# Optimizing a nanobody against a *Vibrio* tyrosine recombinase

Arginine dominates this site. Several arginines crowd together on helices, a strand and loops, with a few acidic residues scattered among them and patches of valine, phenylalanine, tyrosine and tryptophan alongside. A binder has to answer the positive charge without burying it unpaired, and it also has to find enough flat or oily surface to hold on to. The target is a tyrosine-type recombinase/integrase from *Vibrio*, possibly a single domain of it; enzymes of this family cut and rejoin DNA.

Everything below, structures and outcomes alike, is computed from predicted models of the interface, not measured.

Target sequence: MITGIEWEFIDSHTLGKVKVIHQDNTRVRYLSKEEEKALLAALTSRDARLRESLAATAHAGRYVDYLEPLIVMAMHTGLRRGELLTLRWEHISLPNRYLTIRSENAKSKKRRTVPLNDTVFHLLEAWRVQNPNADVVFVHRGQPVSVFSYPWRNLLKEAKIEQFRFHDLRHHFASKLVMAGVDLNTVRELLGHADLKMTLRYAHLAPEHKAAAVNLIG

Starting nanobody (VHH) sequence: QVQLAETGGGLVQPGGARTLSCAASESITRFYNLGWYRQAPGKPRELVAEIYSDGITIYGDSLKGRFTISRDNAANTVNLQMNNLAPEDTALYYCNAELDTIYEYREYWGQGTQVTVSS

Backbone model:
């Protein structure tokens, strides 16, 4: 009564439970200089094609649609897709050059501030002019952007970038900061990590400076 | 913690067909993206197909329209229909799920199921 079903059931369900169910959260994918250039070039090419198809219209704004602002914003702030897509203008201070985001830990209800570098500041200025009545920052045809999978995957294909997800733009942001010598606790704060252990995945990208550091006091 | 379990692998003759199924321990409607990847011996893992929460599907370039990804919310599975199989399709096939909310990002992988195409 329990022979055949028991064995097959045990193999299927036991293997599923014994298999590694945790994600490998130590993997860091980020763009090379060549890949970053290719991605930005693909954006420019895509936007040029879209403008050409709209050439008879008065849509002369700096940005043809949300995709370039969204990607550049991700690259320069490290915000997650959900944080970007729910970002509201009321959470941005252009005069003071920062934005405010709720922390990753909803129980804490803490917020973090993310400073706006020149690239993001000018992007947001131009994008606000193009969307003066929107409450949410990223809109398409007057509606909040919810899914952009097709234009994103087409962009990556045109740029010949493989094995790269939108979330990897956040890894790219963090990786570039660490490679530039930014301390891990600052990166932790910018990413909204509750614990420095979450940020340690980027640690190996830091410039070698043990010898240089000891020499500073000798 | 999400668990993904692949089934449907095995030995297939050239020109044959096979359906891979991936069962999730939580509702698949929670995920932004669900997909199938494969890795042949000595090659990097590559995208086979993915389906986004809005129903958009994306396929790897090498598949020549032979593969179809679908989701079955009632069965809580994501499936890969493979037709006209050839020896180059021999690989370990992995199920993948991407959870992407305003509070967290997680990527889940199954252990894989082997598909072997032989004469």
């Amino acid at each position: 009564m329990i022979t055949g079903i028991e064995w097959e059931f045990i193999d299927s369900h036991t293997l599923g439970k014994v298999k590694v169910i945790h994600q490998d959260n130590t993997r860091v994918r980020y763009l090379s200089k060549e890949e970053e250039k290719a991605l930005l070039a693909a954006l420019t090419s895509r936007d040029a094609r879209l403008r050409e198809s709209l050439a008879a219209t008065a849509h002369a704004g700096r940005y043809v649609d949300y995709l370039e602002p969204l990607i550049v914003m991700a690259m320069h702030t490290g915000l997650r897709r959900g944080e970007l897509l729910t970002l509201r203008w009321e959470h941005i201070s252009l005069p003071n050059r920062y934005l405010t985001i709720r922390s990753e830990n909803a129980k804490s209800k803490k917020r973090r501030t993310v400073p706006l570098n020149d690239t993001v500041f000018h992007l947001l200025e131009a994008w606000r002019v193009q969307n003066p009545n929107a409450d949410v920052v990223f809109v398409h045809r007057g509606q909040p952007v919810s899914v952009f999978s097709y234009p994103w995957r087409n962009l990556l294909k045109e740029a010949k970038i493989e094995q790269f997800r939108f979330h990897d733009l956040r890894h790219h942001f963090a990786s570039k900061l660490v490679m530039a010598g930014v301390d891990l606790n600052t990166v932790r704060e910018l990413l909204g990590h509750a614990d420095l252990k979450m940020t340690l995945r980027y640690a190996h990208l830091a410039p070698e400076h043990k010898a240089a550091a000891v020499n500073l006091i000798g | 913690q999400v668990q993904l379990a692949e089934t449907g692998g095995g030995l297939v003759q050239p020109g044959g067909a096979r359906t891979l199924s991936c069962a999730a321990s939580e509702s698949i409607t929670r995920f932004y993206n669900l997909g199938w990847y494969r890795q042949a011996p000595g090659k990097p893992r590559e995208l086979v197909a993915e389906i986004y929460s809005d129903g958009i599907t994306i396929y790897g370039d090498s598949l020549k329209g032979r593969f179809t990804i679908s989701r079955d919310n009632a069965a809580n599975t994501v499936n890969l229909q493979m037709n006209n199989l050839a020896p180059e399709d021999t690989a370990l096939y992995y199920c993948n799920a991407e959870l992407d909310t305003i509070y967290e990002y997680r990527e889940y992988w199954g252990q894989g199921t082997q598909v072997t195409v032989s004469s």

Residues are numbered sequentially along each chain, not by an antibody scheme.

In the starting model, the binder's acids face the target's arginines: Glu50 pairs with Arg153, Asp100 with Arg81, and Glu98 and Glu107 with Arg165. Tyrosines and isoleucines from the three CDR loops fill in around them. Each variant below is compared with the reference, meaning the best design so far, which at first is this starting nanobody.

## Tyr105 to Leu

Tyr105 sits in CDR3, where its ring rests against the target's His167. The substitution keeps an oily side chain but removes the aromatic ring.

The variant ranks far worse, and the reference stays as it is. The model finds no reliable placement for it, so there are no new contacts to read. The likely reason is that leucine cannot replace the flat face that tyrosine offers to histidine.

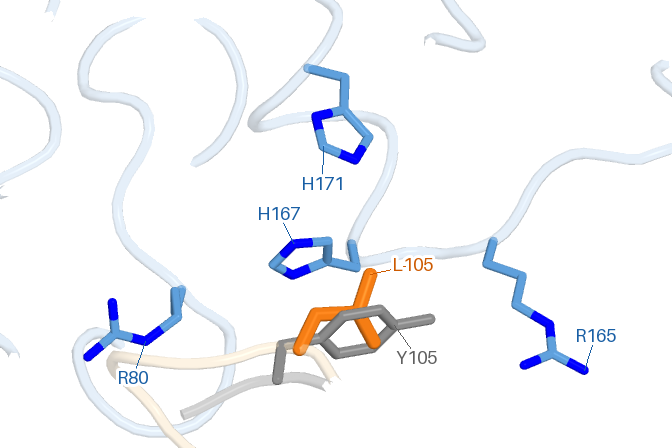
Tyr105 to Leu laid onto the reference pose, with the old side chain in gray, the new one in orange and target residues including Arg80, Arg165 and His167 in blue. These views use one predicted model apiece and draw its polar contacts as dashes; only those that persist from model to model count as bonds in the text.

## Tyr32 to Arg

Tyr32, in CDR1, lies against the target's Arg81. The substitution swaps a neutral aromatic side chain for a long, positively charged one.

Predicted affinity falls sharply, and the starting design remains the reference. The binder no longer settles into a trustworthy pose. Charge is the probable cause: an arginine placed beside Arg81, in an already positive site, should be repelled.

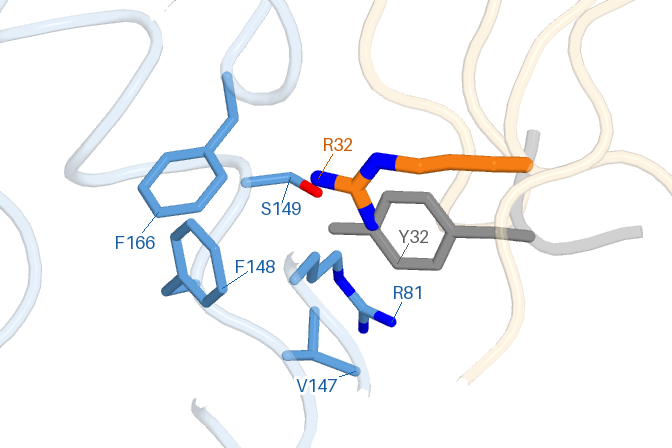
Tyr32 to Arg, shown with the target's Arg81, Val147, Phe148, Ser149 and Phe166.

## Ser53 to Gly

Ser53 is in CDR2 but makes no lasting contact with the target. The substitution removes its small hydroxyl-bearing side chain.

This variant is a poorer predicted binder, by a plain margin, and is not carried forward. Gly53 makes no lasting contact either, though the whole pose shifts. The contacts therefore don't explain the loss; glycine's extra backbone freedom may loosen the loop that holds its neighbors in place.

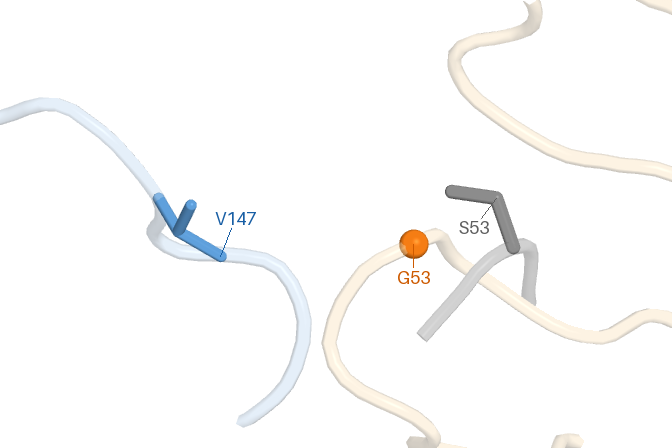
Ser53 to Gly, shown with the target's Val147.

## Asp54 to Tyr

Asp54, also in CDR2, sits against the target's Val147. The substitution replaces a compact acid with a large, neutral aromatic residue.

The change is predicted to be strongly deleterious, so the reference is kept. No dependable pose emerges. Tyrosine differs in both size and charge, and this variant cannot separate them, but losing a negative charge in an arginine-rich site is a plausible part of the problem.

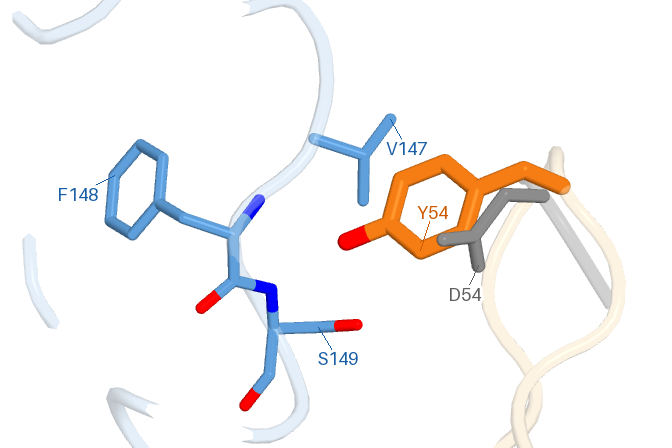
Asp54 to Tyr laid onto the reference pose, with the target's Val147, Phe148 and Ser149.

## Ile56 to Val

Ile56 is a CDR2 residue that lies against the target's Tyr150. Valine has the same branched, oily character and is slightly smaller.

The substitution is predicted to be neutral, and the reference does not change. Val56 keeps Tyr150 and adds Ser149, but the pose shifts and contacts disappear elsewhere: the salt bridge from the binder's Asp61 to Lys157, the packing of Glu107 against Arg165, and that of Trp109 against Gln23. A local gain offset by these losses would fit the flat result.

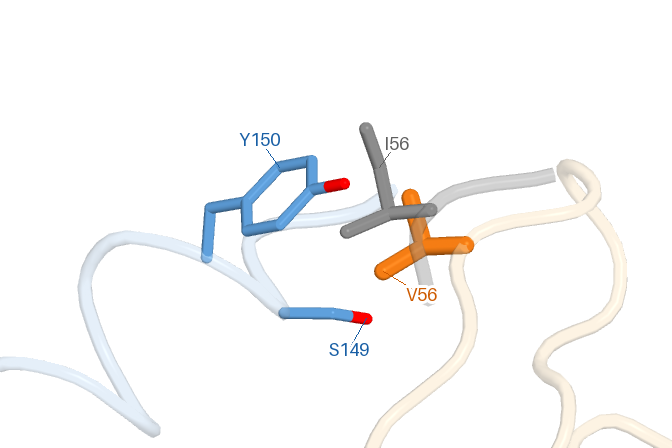
Ile56 to Val, shown with the target's Ser149 and Tyr150.

## Tyr52 to Asn

Tyr52 in CDR2 rests on the target's Ser149 and Arg153. Asparagine is polar, much smaller and has no ring.

The variant is predicted to bind far more weakly, leaving the reference in place. Its position on the target cannot be modelled with confidence. Asparagine probably leaves uncovered the surface that tyrosine's broad ring shields, including part of Arg153.

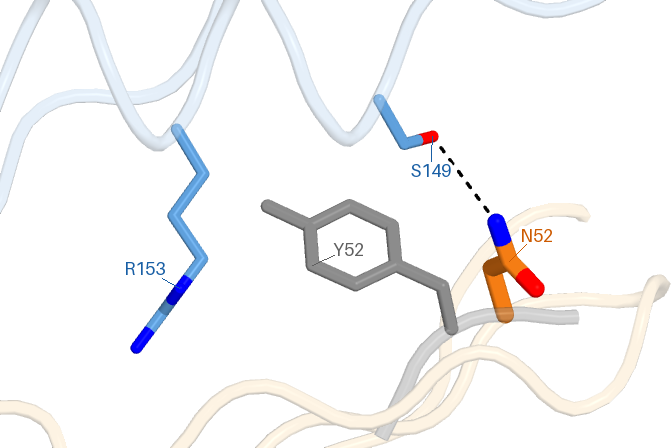
Tyr52 to Asn, shown with the target's Ser149 and Arg153.

## Arg106 to Lys

Arg106 belongs to CDR3 but has no lasting contact with the target. The substitution preserves its positive charge and changes the shape of the side chain's end.

Predicted affinity is about level, and the reference is retained. Lys106 also stays clear of the target, although the pose moves and the packing of Glu107 on Arg165 and of Trp109 on Gln23 is lost. Keeping the charge at a position that doesn't touch the target is a reasonable explanation for so small an effect.

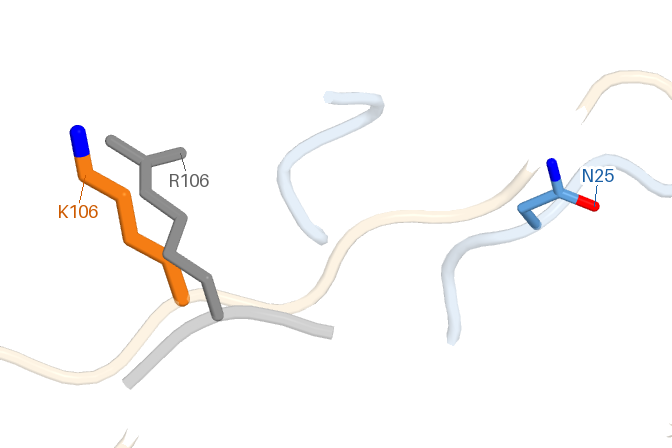
Arg106 to Lys, shown with the target's Asn25.

## Asp54 to Asn

Asp54 returns, still set against Val147. Asparagine is almost the same size as aspartate but carries no charge, so this variant tests charge with little change in bulk.

It ranks far worse, and the reference holds. Again there is no pose to trust. Since a near-identical shape fails as tyrosine did, the negative charge itself appears to matter, probably through the general pull of the nearby arginines, as the modelled contacts show only packing on Val147.

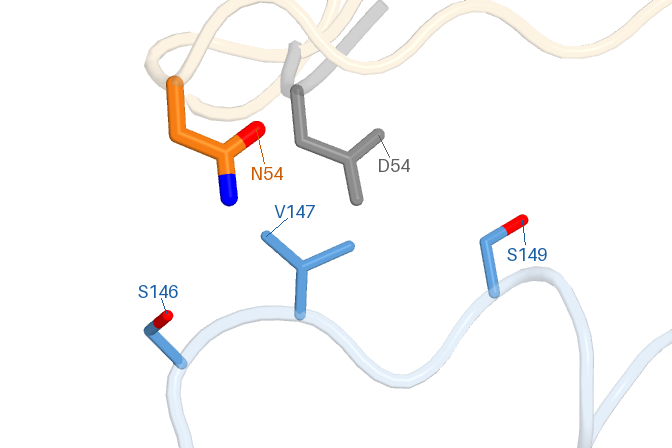
Asp54 to Asn, shown with the target's Ser146, Val147 and Ser149.

## Tyr52 to Asp

At Tyr52, which covers Ser149 and Arg153, the substitution now brings in an acid. On paper, aspartate could attract Arg153.

The variant is a far poorer predicted binder, and the reference is unchanged. The model gives it no secure placement. Asparagine and aspartate share the loss of the large ring, so the ring seems to be what this position needs; a negative charge does not make up for it.

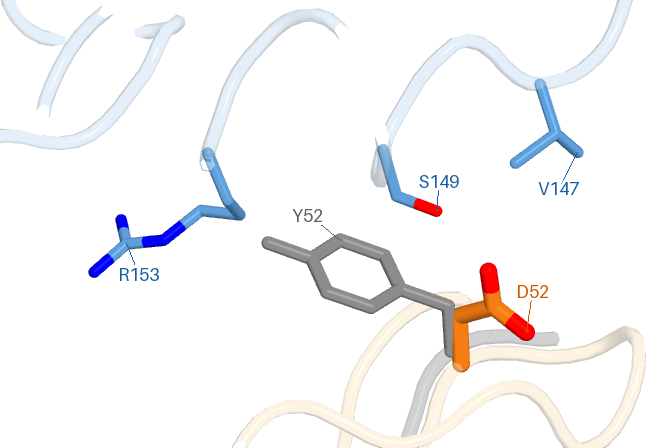
Tyr52 to Asp laid onto the reference pose, with the target's Val147, Ser149 and Arg153.

## Glu107 to Arg

Glu107, near the end of CDR3, forms a salt bridge with the target's Arg165 and also lies against it, while its backbone hydrogen-bonds to Gln23. The substitution reverses the side chain's charge.

Predicted affinity drops by a large margin, and the reference survives. The interface can no longer be placed confidently. The simplest reading is that an attraction to Arg165 becomes a repulsion.

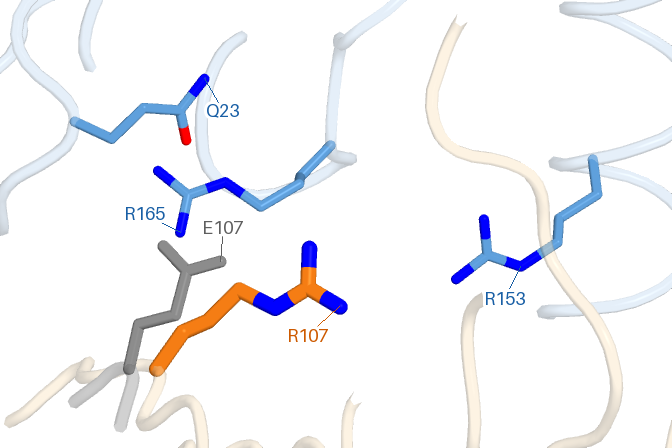
Glu107 to Arg, shown with the target's Gln23, Arg153 and Arg165.

## Tyr105 to Val

Tyr105, the neighbor of His167, is exchanged here for valine, which is oily like leucine but shorter and branched closer to the backbone.

The substitution is predicted to be severely deleterious, so the reference carries on. It too lacks a believable pose. Neither aliphatic side chain tried here stands in for tyrosine, which points to the ring rather than to oiliness alone.

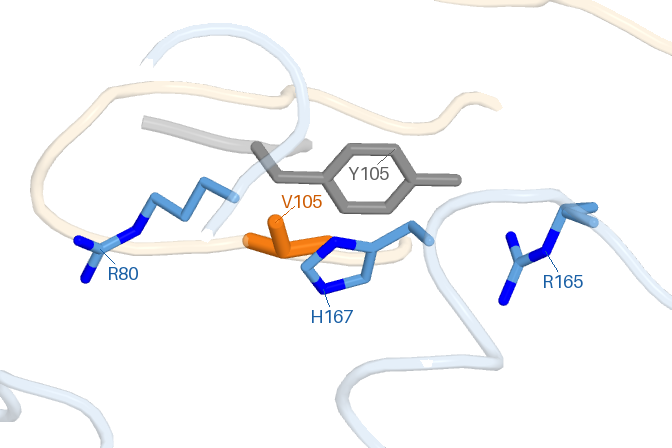
Tyr105 to Val, shown with the target's Arg80, Arg165 and His167.

## Ile58 to Ser

Ile58, at the far end of CDR2, lies against the target's Tyr150 and Arg153. Serine is small and polar, so the substitution gives up most of that oily surface.

The variant is predicted to bind more tightly, and it becomes the new reference. Ser58 only grazes Arg153. With the pose shifted, a backbone hydrogen bond to Gln163 passes from the binder's Arg45 to Leu47, while Asp61 loses its salt bridge to Lys157 and Glu107 its packing on Arg165. These contacts don't account for the gain; a small polar residue may simply sit more comfortably beside an arginine than an oily one does.

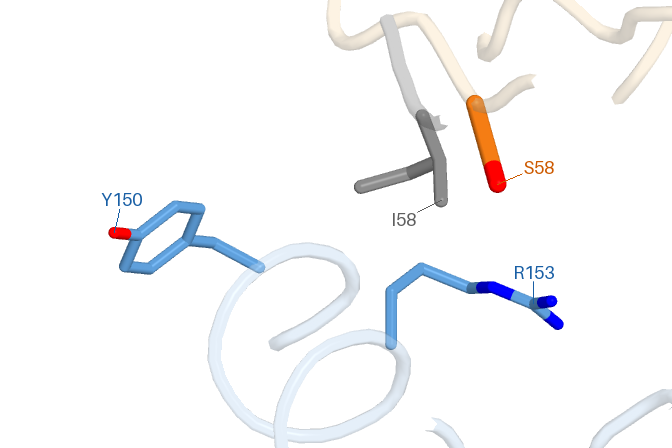
Ile58 to Ser, shown with the target's Tyr150 and Arg153.

## Ile56 to Val, alongside Ser58

The same substitution is now made in the new reference. There Ile56 has drifted, and makes only slight contact with the target's Ser149.

This time it ranks better, and Val56 joins Ser58 in the reference. Val56 lies against both Ser149 and Tyr150 in a shifted pose. The slimmer side chain probably fits this arrangement more closely, and its different result in the starting design suggests that its value depends on the surroundings.

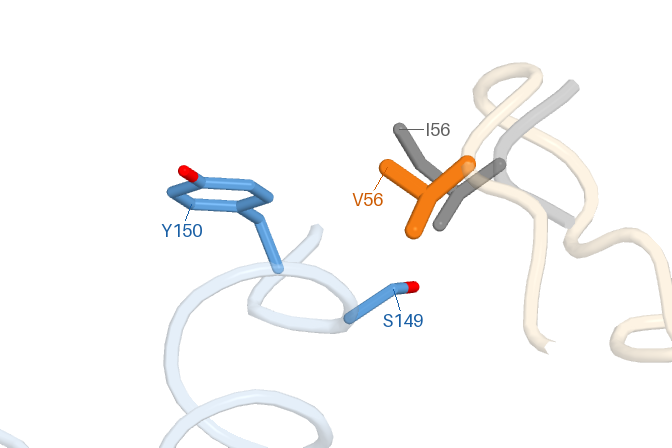
Ile56 to Val in the design carrying Ser58, shown with the target's Ser149 and Tyr150.

## Ile102 to Lys

In the current reference, Ile102 of CDR3 lies against the target's Gly82, Thr86 and Glu104. Lysine is longer, flexible and positively charged, which looks risky near so many arginines.

The substitution is predicted to be beneficial, and Lys102 enters the reference. It keeps Thr86, and its backbone hydrogen-bonds to Arg80. Around it, Tyr103 reaches Arg102 and Tyr105 reaches Arg80; Asp100 gives up its salt bridge with Arg81 but hydrogen-bonds to the backbone of Gly82. Lysine's long chain may be able to cover Thr86 while its charged end stays in water.

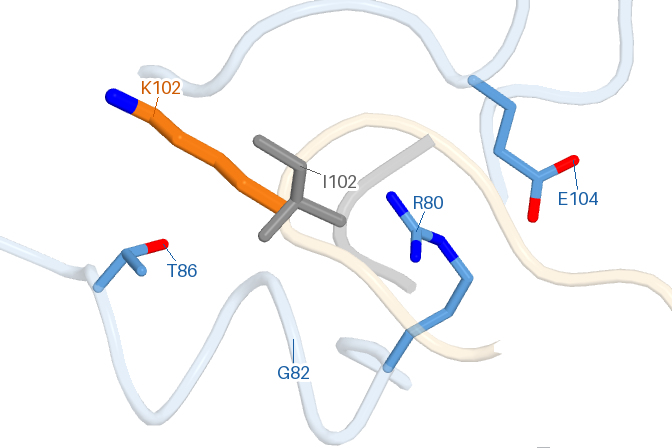
Ile102 to Lys, shown with the target's Arg80, Gly82, Thr86 and Glu104.

## Lys102 to Tyr

Lys102, with its contact to Thr86 and backbone hydrogen bond to Arg80, is replaced by tyrosine, which is bulky, aromatic and uncharged.

The variant is predicted to bind more weakly, by a plain margin, and Lys102 stays in the reference. Tyr102 still touches Thr86 but loses the backbone hydrogen bond. Nearby, Tyr103 trades Arg102 for Glu104, and Asp61 leaves Glu162. A rigid ring probably suits this spot less well than a flexible chain.

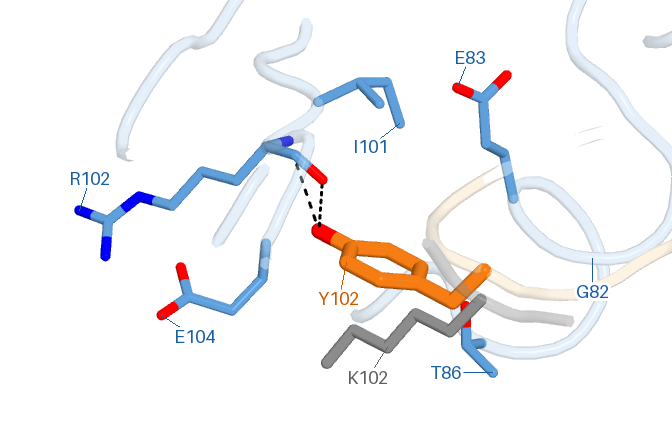
Lys102 to Tyr, shown with target residues including Gly82, Glu83, Thr86, Arg102 and Glu104.

## Tyr105 to Gln

Tyr105 now touches Arg80 as well as His167. Glutamine is polar and fairly long, but has no ring.

It ranks far worse, and the reference stands. No pose can be relied on. Oily and polar replacements alike fail here, and what they lack in common is tyrosine's aromatic ring.

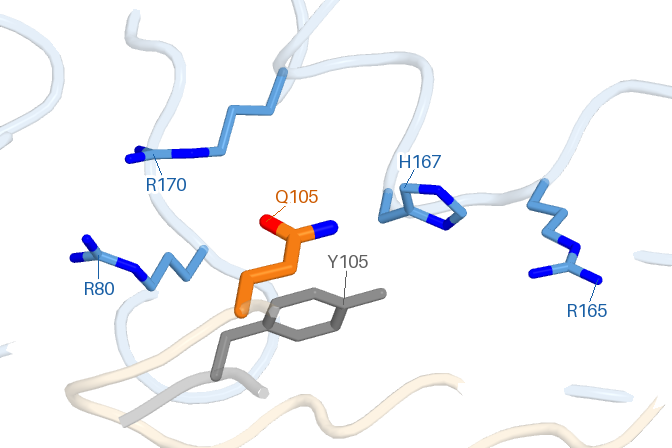
Tyr105 to Gln, shown with the target's Arg80, Arg165, His167 and Arg170.

## The best design

The best design carries Val56, Ser58 and Lys102, and ranks far better than the starting nanobody. Its modelled interface is confident. Ser58 now hydrogen-bonds to Arg153, and Asp100 forms a salt bridge with Arg80.

Final nanobody sequence: QVQLAETGGGLVQPGGARTLSCAASESITRFYNLGWYRQAPGKPRELVAEIYSDGVTSYGDSLKGRFTISRDNAANTVNLQMNNLAPEDTALYYCNAELDTKYEYREYWGQGTQVTVSS

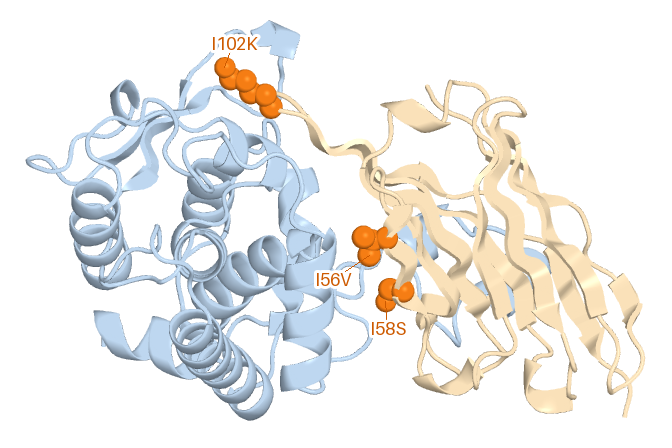
The whole final complex, with the target in pale blue, the binder in pale orange and the side chains that differ from the start as orange spheres.

## What this target wants from a binder

The predictions favor acids facing the arginines. Glu107 opposite Arg165 should stay negative, and Asp54 seems to need its charge even though it directly touches only Val147. Glu50, Glu98 and Asp100 also pair with arginines in the final model, but no substitution tests them.

They also favor aromatic rings at two positions: Tyr105, beside His167 and Arg80, and Tyr52, over Ser149 and Arg153. Tyr32 against Arg81 is less certain, since only arginine was tried there.

At the edge of CDR2, slim side chains do well: serine at 58, and valine at 56 once Ser58 is present. At 102, lysine is preferred to both isoleucine and tyrosine. Position 106 tolerates lysine for arginine, while Ser53 is better left alone, for reasons the contacts don't reveal.

What the predictions advise against is added positive charge facing Arg81 or Arg165, loss of the ring at 52 or 105, and neutralizing Asp54. Lys102 shows that a positive charge is not excluded everywhere: its place in the interface matters.